Mutating a helical minibinder against a JAB domain protein

The target, a JAB domain-containing protein from the TACK group: MHVELKICRNAVELLKRYSDEVAPVEAVALLVGKASGLYGEVDAIYLVSNERRSSSSFSVSPEDLAFVARDIGERDIIGIFHSHPFWKAYPSSADMRYMWGYKFWLILGVDGLRCFTLLEEDIVEVNVKIEERQCDLIKVKK

The starting binder, 70 residues long: MTRRERRREIIREIVVYLKVLRTGLIEAVAKIFEAGLENEPRLKEFIRRAKAAVREISGDIEELLEELRQ

Modelled complex:
């Protein structure tokens, strides 16, 4: 069984730069696009502030989430990104407390960029396919 | 505006509200865990109901978006 998340190269590059910029705080972003079954296609990235300002956990303000929900039109929030500045990408129990409501969990760790999803209570790794198309890249202002 | 166009506009508005509601429920649950209150009886029940609601709202959003695509 194959699960796959398609994402633009320009989006991946932005996520890496943003993660470096805010380190050692965990970077956070919302993945916007369309999902069907076990496949997802990201066409926009919304960078958001990590309200916890922590190197080992993250949160997103309700105001930022509401702004994104209003801004994305007929697309959906299909996933969430965060960075692990000091650990592998695999999600921690703390991550699970926040990520359960998102289909795709994109994480940049010391071992690279990896994606996970929850399938019938099991964490399953998702294949990340980087495409040469352009995603919309938005930084949510405060 | 035609009846069909008005109906589609209303559906788009409903979907925005559902997206906001879903994100609010996810954040509320996350807040409970951040505070270490996940084992308080009333909040434990809220977490259970919120997770079920997010699942239902996600299905509703999917159905409505599919309707907009024809």
């Amino acid at each position: 069984m194959h699960v796959e998340l398609k994402i633009c190269r320009n989006a991946v590059e932005l996520l890496k730069r943003y993660s470096d910029e805010v380190a050692p705080v965990e970077a956070v972003a919302l993945l916007v696009g369309k999902a069907s079954g076990l496949y997802g296609e990201v066409d926009a990235i919304y960078l958001v502030s990590n309200e916890r300002r922590s190197s080992s956990s993250f949160s997103v303000s309700p105001e930022d989430l509401a702004f994104v929900a209003r801004d994305i039109g007929e697309r959906d929030i299909i996933g969430i990104f965060h960075s692990h500045p000091f650990w592998k990408a695999y999600p921690s129990s703390a991550d699970m407390r926040y990520m359960w409501g998102y289909k795709f969990w994109l994480i940049l760790g010391v071992d690279g960029l990896r994606c996970f999803t929850l399938l019938e209570e099991d964490i399953v790794e998702v294949n990340v396919k980087i495409e040469e198309r352009q995603c919309d890249l938005i930084k949510v202002k405060k | 505006m035609t009846r069909r166009e008005r109906r589609r506009e209303i559906i788009r508005e409903i979907v925005v509200y559902l997206k906001v509601l879903r994100t609010g429920l996810i954040e509320a649950v996350a807040k409970i865990f951040e505070a270490g209150l996940e084992n308080e009886p009333r909040l434990k029940e809220f977490i259970r109901r919120a997770k079920a609601a997010v699942r239902e709202i996600s299905g509703d959003i999917e159905e409505l978006l599919e309707e907009l695509r024809q």

The site centres on a target helix bearing L65, A66, A69, R70 and I72. On one side lies the charged E74–R75–D76 loop; on the other are R97, Y98, W100 and Y102, with R52 and the loop around V60 nearby. Binder helix 1 runs across the site, and helix 2 contacts its ends. Plausible as they may look, all structures and binding effects here are computed, not measured. Mutations are always in the binder, and each round is compared with the reference, the best design so far.

1. K19D replaces a lysine that lies against target A69, I72 and D76 and hydrogen-bonds to the G73 and R75 backbone. The predicted effect is a large loss of binding. The model cannot place this variant with confidence; a carboxylate is probably unwelcome beside nonpolar side chains and an aspartate.

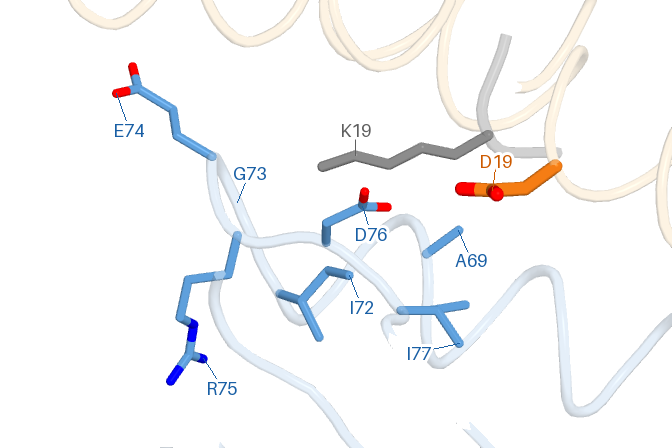
K19D near target A69, I72 and D76, with the old side chain gray, the new one orange and target residues blue. Only one of the repeated predictions is pictured each time, with dashes for its possible hydrogen bonds; a bond that most other predictions lack is treated as absent in the text.

2. K19L+F33Y changes that lysine and the phenylalanine resting on target R97. This variant seems, in the model, to bind more strongly, and becomes the reference. Leucine keeps the packing without the hydrogen bonds, tyrosine stays on R97, and binder R22 gains a bond to the target I77 backbone. Burying leucine may cost less than burying a charge, though either mutation could be responsible.

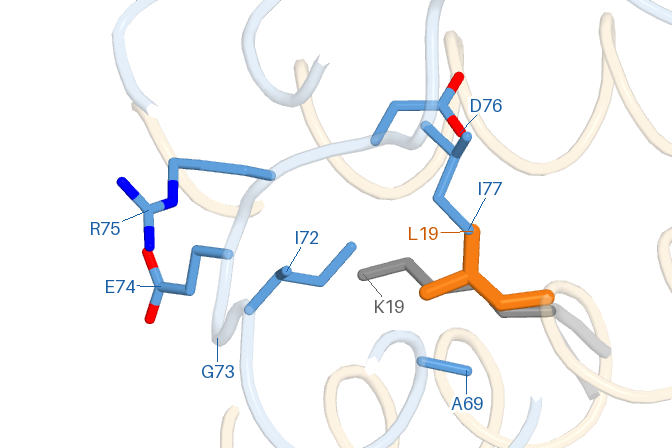
K19L beside target A69, I72 and D76.

3. R55N+L65D alters an arginine with no lasting target contact and a leucine lying along target E74, R75 and D76. Predicted binding is greatly diminished. Binder N55 also stays clear, while D65 touches only E74. Charge repulsion at this acidic loop is the likelier cause.

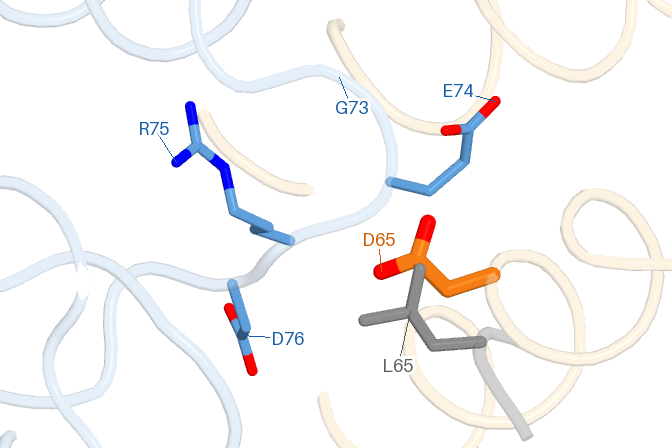
L65D beside target E74, R75 and D76.

4. T23S+A30K changes residues touching target L65 and Y98, respectively. The prediction is enhanced binding, and this becomes the reference. Both keep their partners, while binder E27 gains packing and a backbone hydrogen bond at target V60, and binder V29 reaches Y98. Helix 1 may seat better, but the credit cannot be divided.

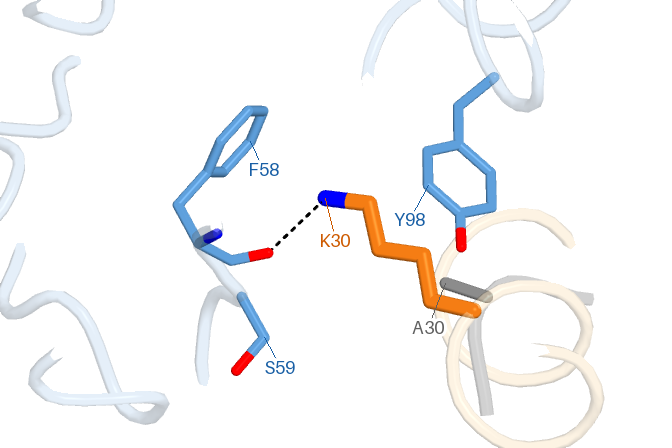
A30K with target F58, S59 and Y98.

5. I61R replaces an isoleucine that contacts target D76. The variant is expected to bind far more weakly than the reference. Arginine forms a salt bridge with D76 and a hydrogen bond to the target R75 backbone, but binder L19 and L65 lose contacts with that loop. It probably displaces packing worth more than its new bonds.

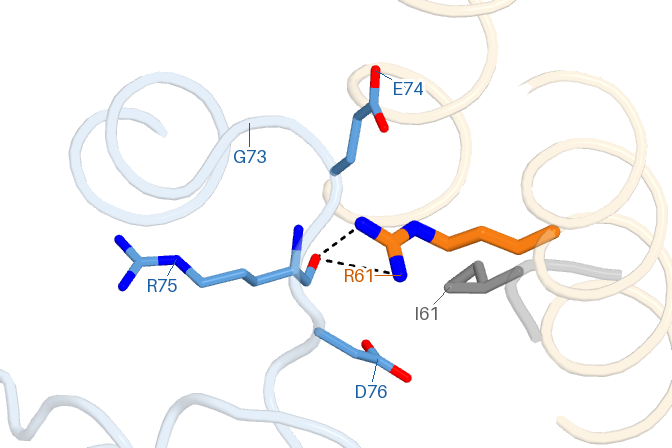
I61R next to target R75 and D76.

6. K30G+L65I changes the lysine on target Y98 and the leucine on target E74–D76. Modelled binding is about preserved, so the reference stays. Isoleucine keeps the loop contacts, apparently an adequate substitute. Glycine only grazes target R97 and Y98, and binder E27 leaves target V60, but I26 and E27 move onto Y98, perhaps compensating.

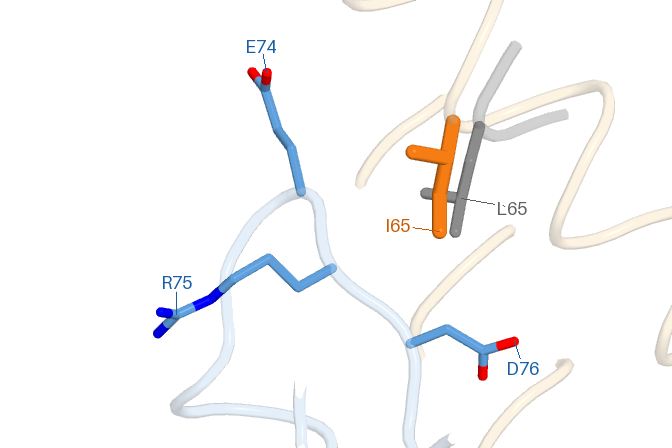
L65I against target E74, R75 and D76.

7. L19P+K30I replaces the leucine on target A69, I72 and D76, and the lysine on Y98. The computed effect is reduced binding. Isoleucine still meets Y98, but proline retains only A69, and binder V16 loses target A69 and R70. Proline lacks a backbone NH and may well distort helix 1.

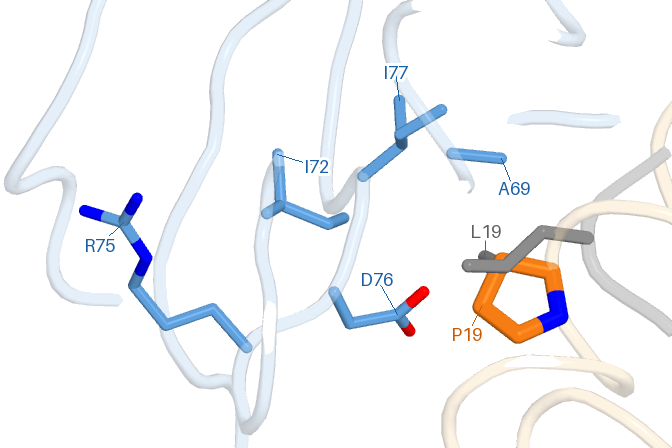
L19P near target A69, I72 and D76.

8. V29S+V54A shrinks two valines on target W100, the first also touching Y98. This variant is predicted to bind less strongly than the reference. Both replacements still reach W100, but serine loses Y98. Smaller side chains presumably cover these rings less well.

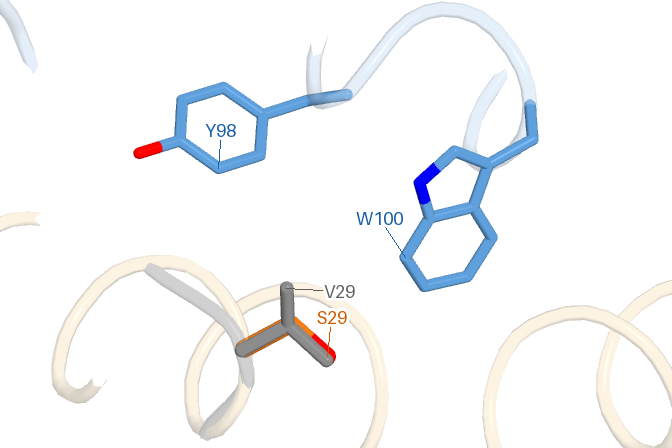
V29S with target Y98 and W100.

9. I26L+L65M changes the isoleucine on target W100, G101 and Y102, and the leucine on target E74–D76. Predicted binding is essentially preserved. Binder L26 adds target Y98 while V29 loses it, and methionine keeps target E74 and R75 but not D76. Both positions seem to accept a similar hydrophobic residue.

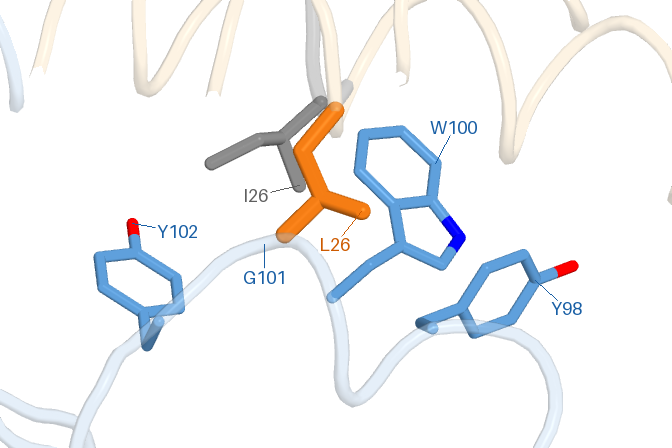
I26L among target Y98, W100, G101 and Y102.

10. V16R+E27V replaces a valine on target A69 and R70, and the glutamate bonded to the V60 backbone. The model sees no real effect on binding. Arginine keeps R70, valine only brushes target V60, P62 and L65, and binder K30 picks up target S59. The glutamate's hydrogen bond appears dispensable here.

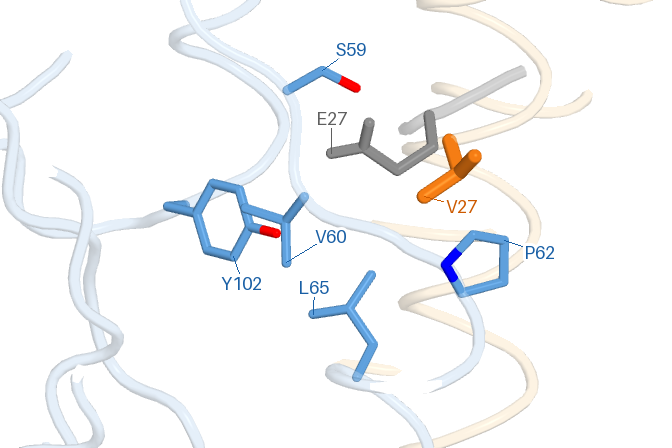
E27V near target V60, P62 and L65.

11. K30H+V54I changes the residues on target Y98 and W100, respectively. Computed binding comes out weaker than for the reference. Each keeps its aromatic partner, but binder E27 loses target V60 and binder V16 loses target A69. Both contacts also went in round 6 without a predicted cost, so they do not explain the drop.

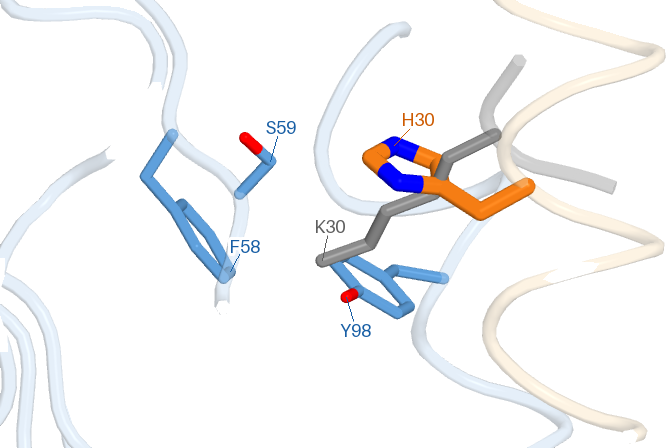
K30H with target F58, S59 and Y98.

12. R12L+S23V replaces an arginine salt-bridged to target E74 and the serine on target L65. Binding is predicted to hold about level. Leucine still lies against E74, and valine adds target Y102. Either the salt bridge matters little or the extra packing offsets its loss.

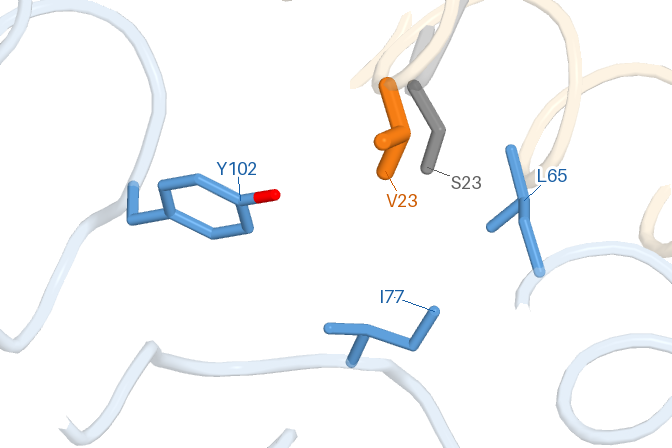
S23V with target L65, I77 and Y102.

13. R8K+L65Q changes another arginine paired with target E74, and the leucine on target E74–D76. The prediction is sharply reduced binding. Lysine makes no lasting contact. Glutamine bonds to the target R75 backbone but loses D76, as do binder L19 and I61. Together with round 3, this suggests binder position 65 needs a nonpolar side chain, although the lost salt bridge may contribute.

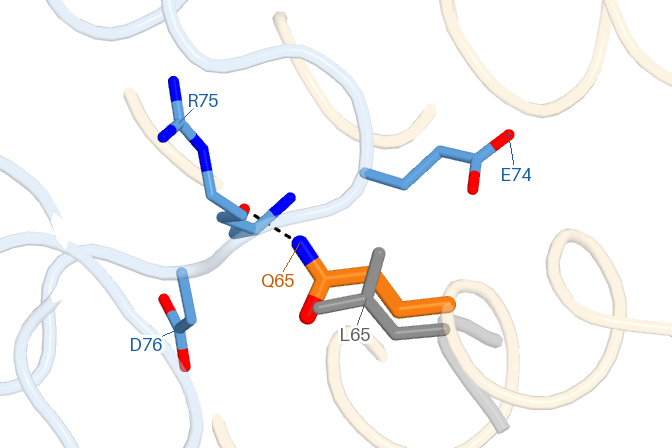
L65Q beside target E74, R75 and D76.

14. R12H changes only the arginine that lies against target E74 and pairs with its charge. The variant is expected to bind about as strongly as the reference. Histidine touches target G73 and E74 and bonds to the G73 backbone. As with leucine, the charge here looks optional, perhaps because binder R8 can also pair with E74.

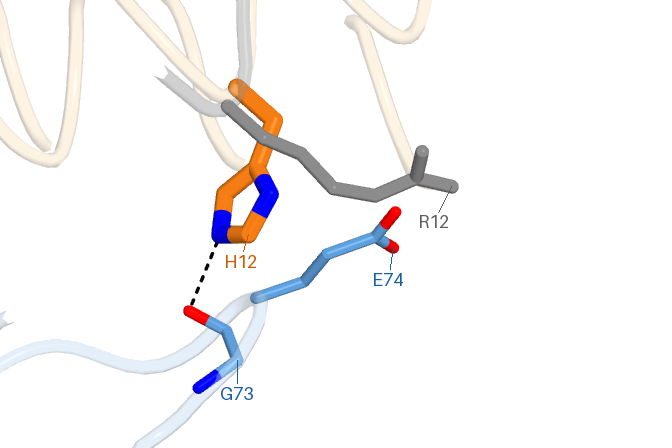
R12H next to target G73 and E74.

15. V54Y replaces a valine on target W100. Predicted binding is enhanced, and this becomes the reference. Tyrosine covers W100 and G101 and hydrogen-bonds to the target Y102 backbone, while binder S23 gains a bond to Y102 and I61 leaves target D76. The ring and hydroxyl probably supply reach and bonding that alanine and isoleucine cannot.

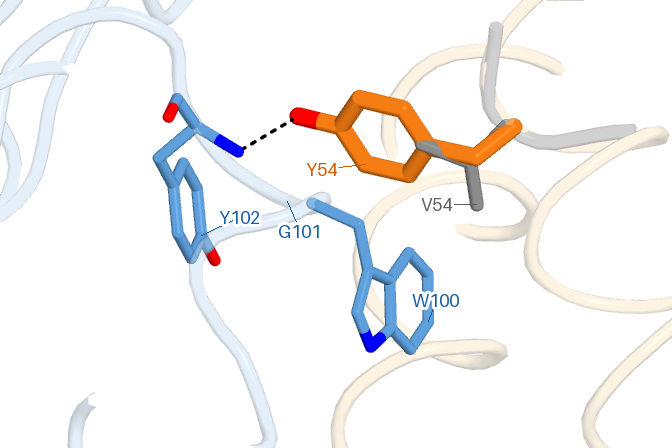
V54Y with target W100, G101 and Y102.

16. R22Q replaces an arginine that forms a salt bridge with target D76 and bonds to the I77 backbone. The modelled effect is a large reduction in binding. Glutamine makes no persistent contact, and binder R12, L19 and S23 lose interactions too. Arginine's length and charge likely anchor this part of helix 1.

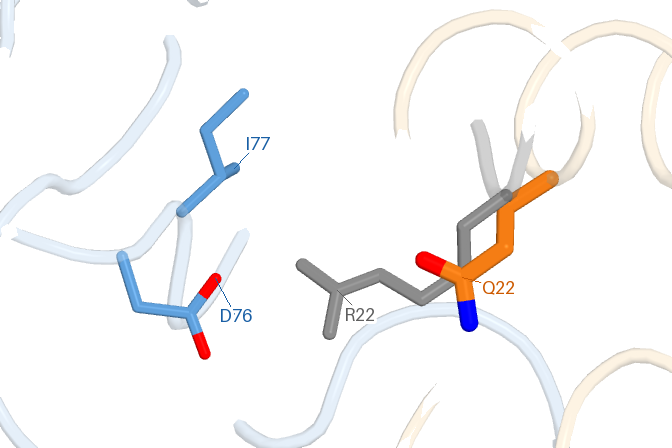
R22Q near target D76 and I77.

17. E27M+E34D changes the glutamate on target S59 and V60, and another that lies against target R52 in a salt bridge. This variant is predicted to bind far less strongly than the reference. Methionine shifts to target P62 and L65, aspartate keeps the salt bridge without the packing, and binder S23 and Y54 lose their bonds to target Y102. Since valine was tolerated at position 27, methionine's length or the shorter acid may be disturbing the fit.

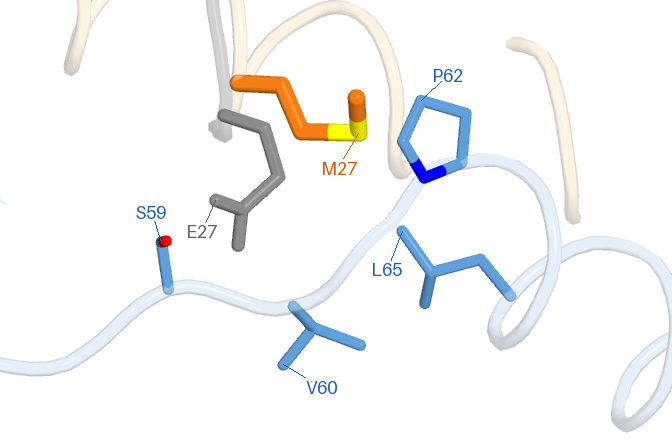
E27M near target S59, V60, P62 and L65.

The best design, from round 15, carries K19L+T23S+A30K+F33Y+V54Y. It has a confidently modelled interface and is predicted to bind far better than the start.

Its sequence: MTRRERRREIIREIVVYLLVLRSGLIEAVKKIYEAGLENEPRLKEFIRRAKAAYREISGDIEELLEELRQ

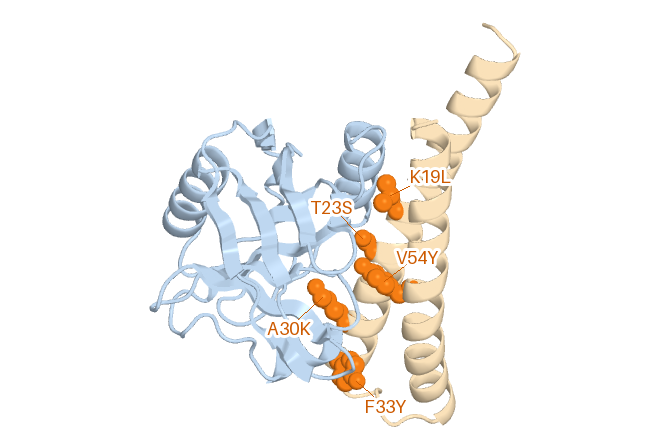
The final complex, with the target pale blue, the binder pale orange and side chains that differ from the start as orange spheres.

Against this target, the predictions favor nonpolar packing secured by a few well-placed polar bonds. At the acidic loop, they favor arginine at binder position 22 for target D76, leucine at 19 against target A69 and I72, and leucine, isoleucine or methionine at 65. At the aromatic end, they favor tyrosine at binder position 54, spanning target W100 to Y102, with isoleucine or leucine at 26 and valine at 29. Binder S23, K30 and Y33 arrived in paired mutations, so their individual value is uncertain; R8 and E34 are worth keeping, on similarly indirect evidence. Position 12 is permissive, and 16 and 23 allow some change.

The predictions argue against aspartate or proline at binder position 19, aspartate or glutamine at 65, glutamine at 22, and shrinking the side chains on target W100. They also disfavor arginine at binder position 61, where a new salt bridge comes at the expense of neighbouring packing.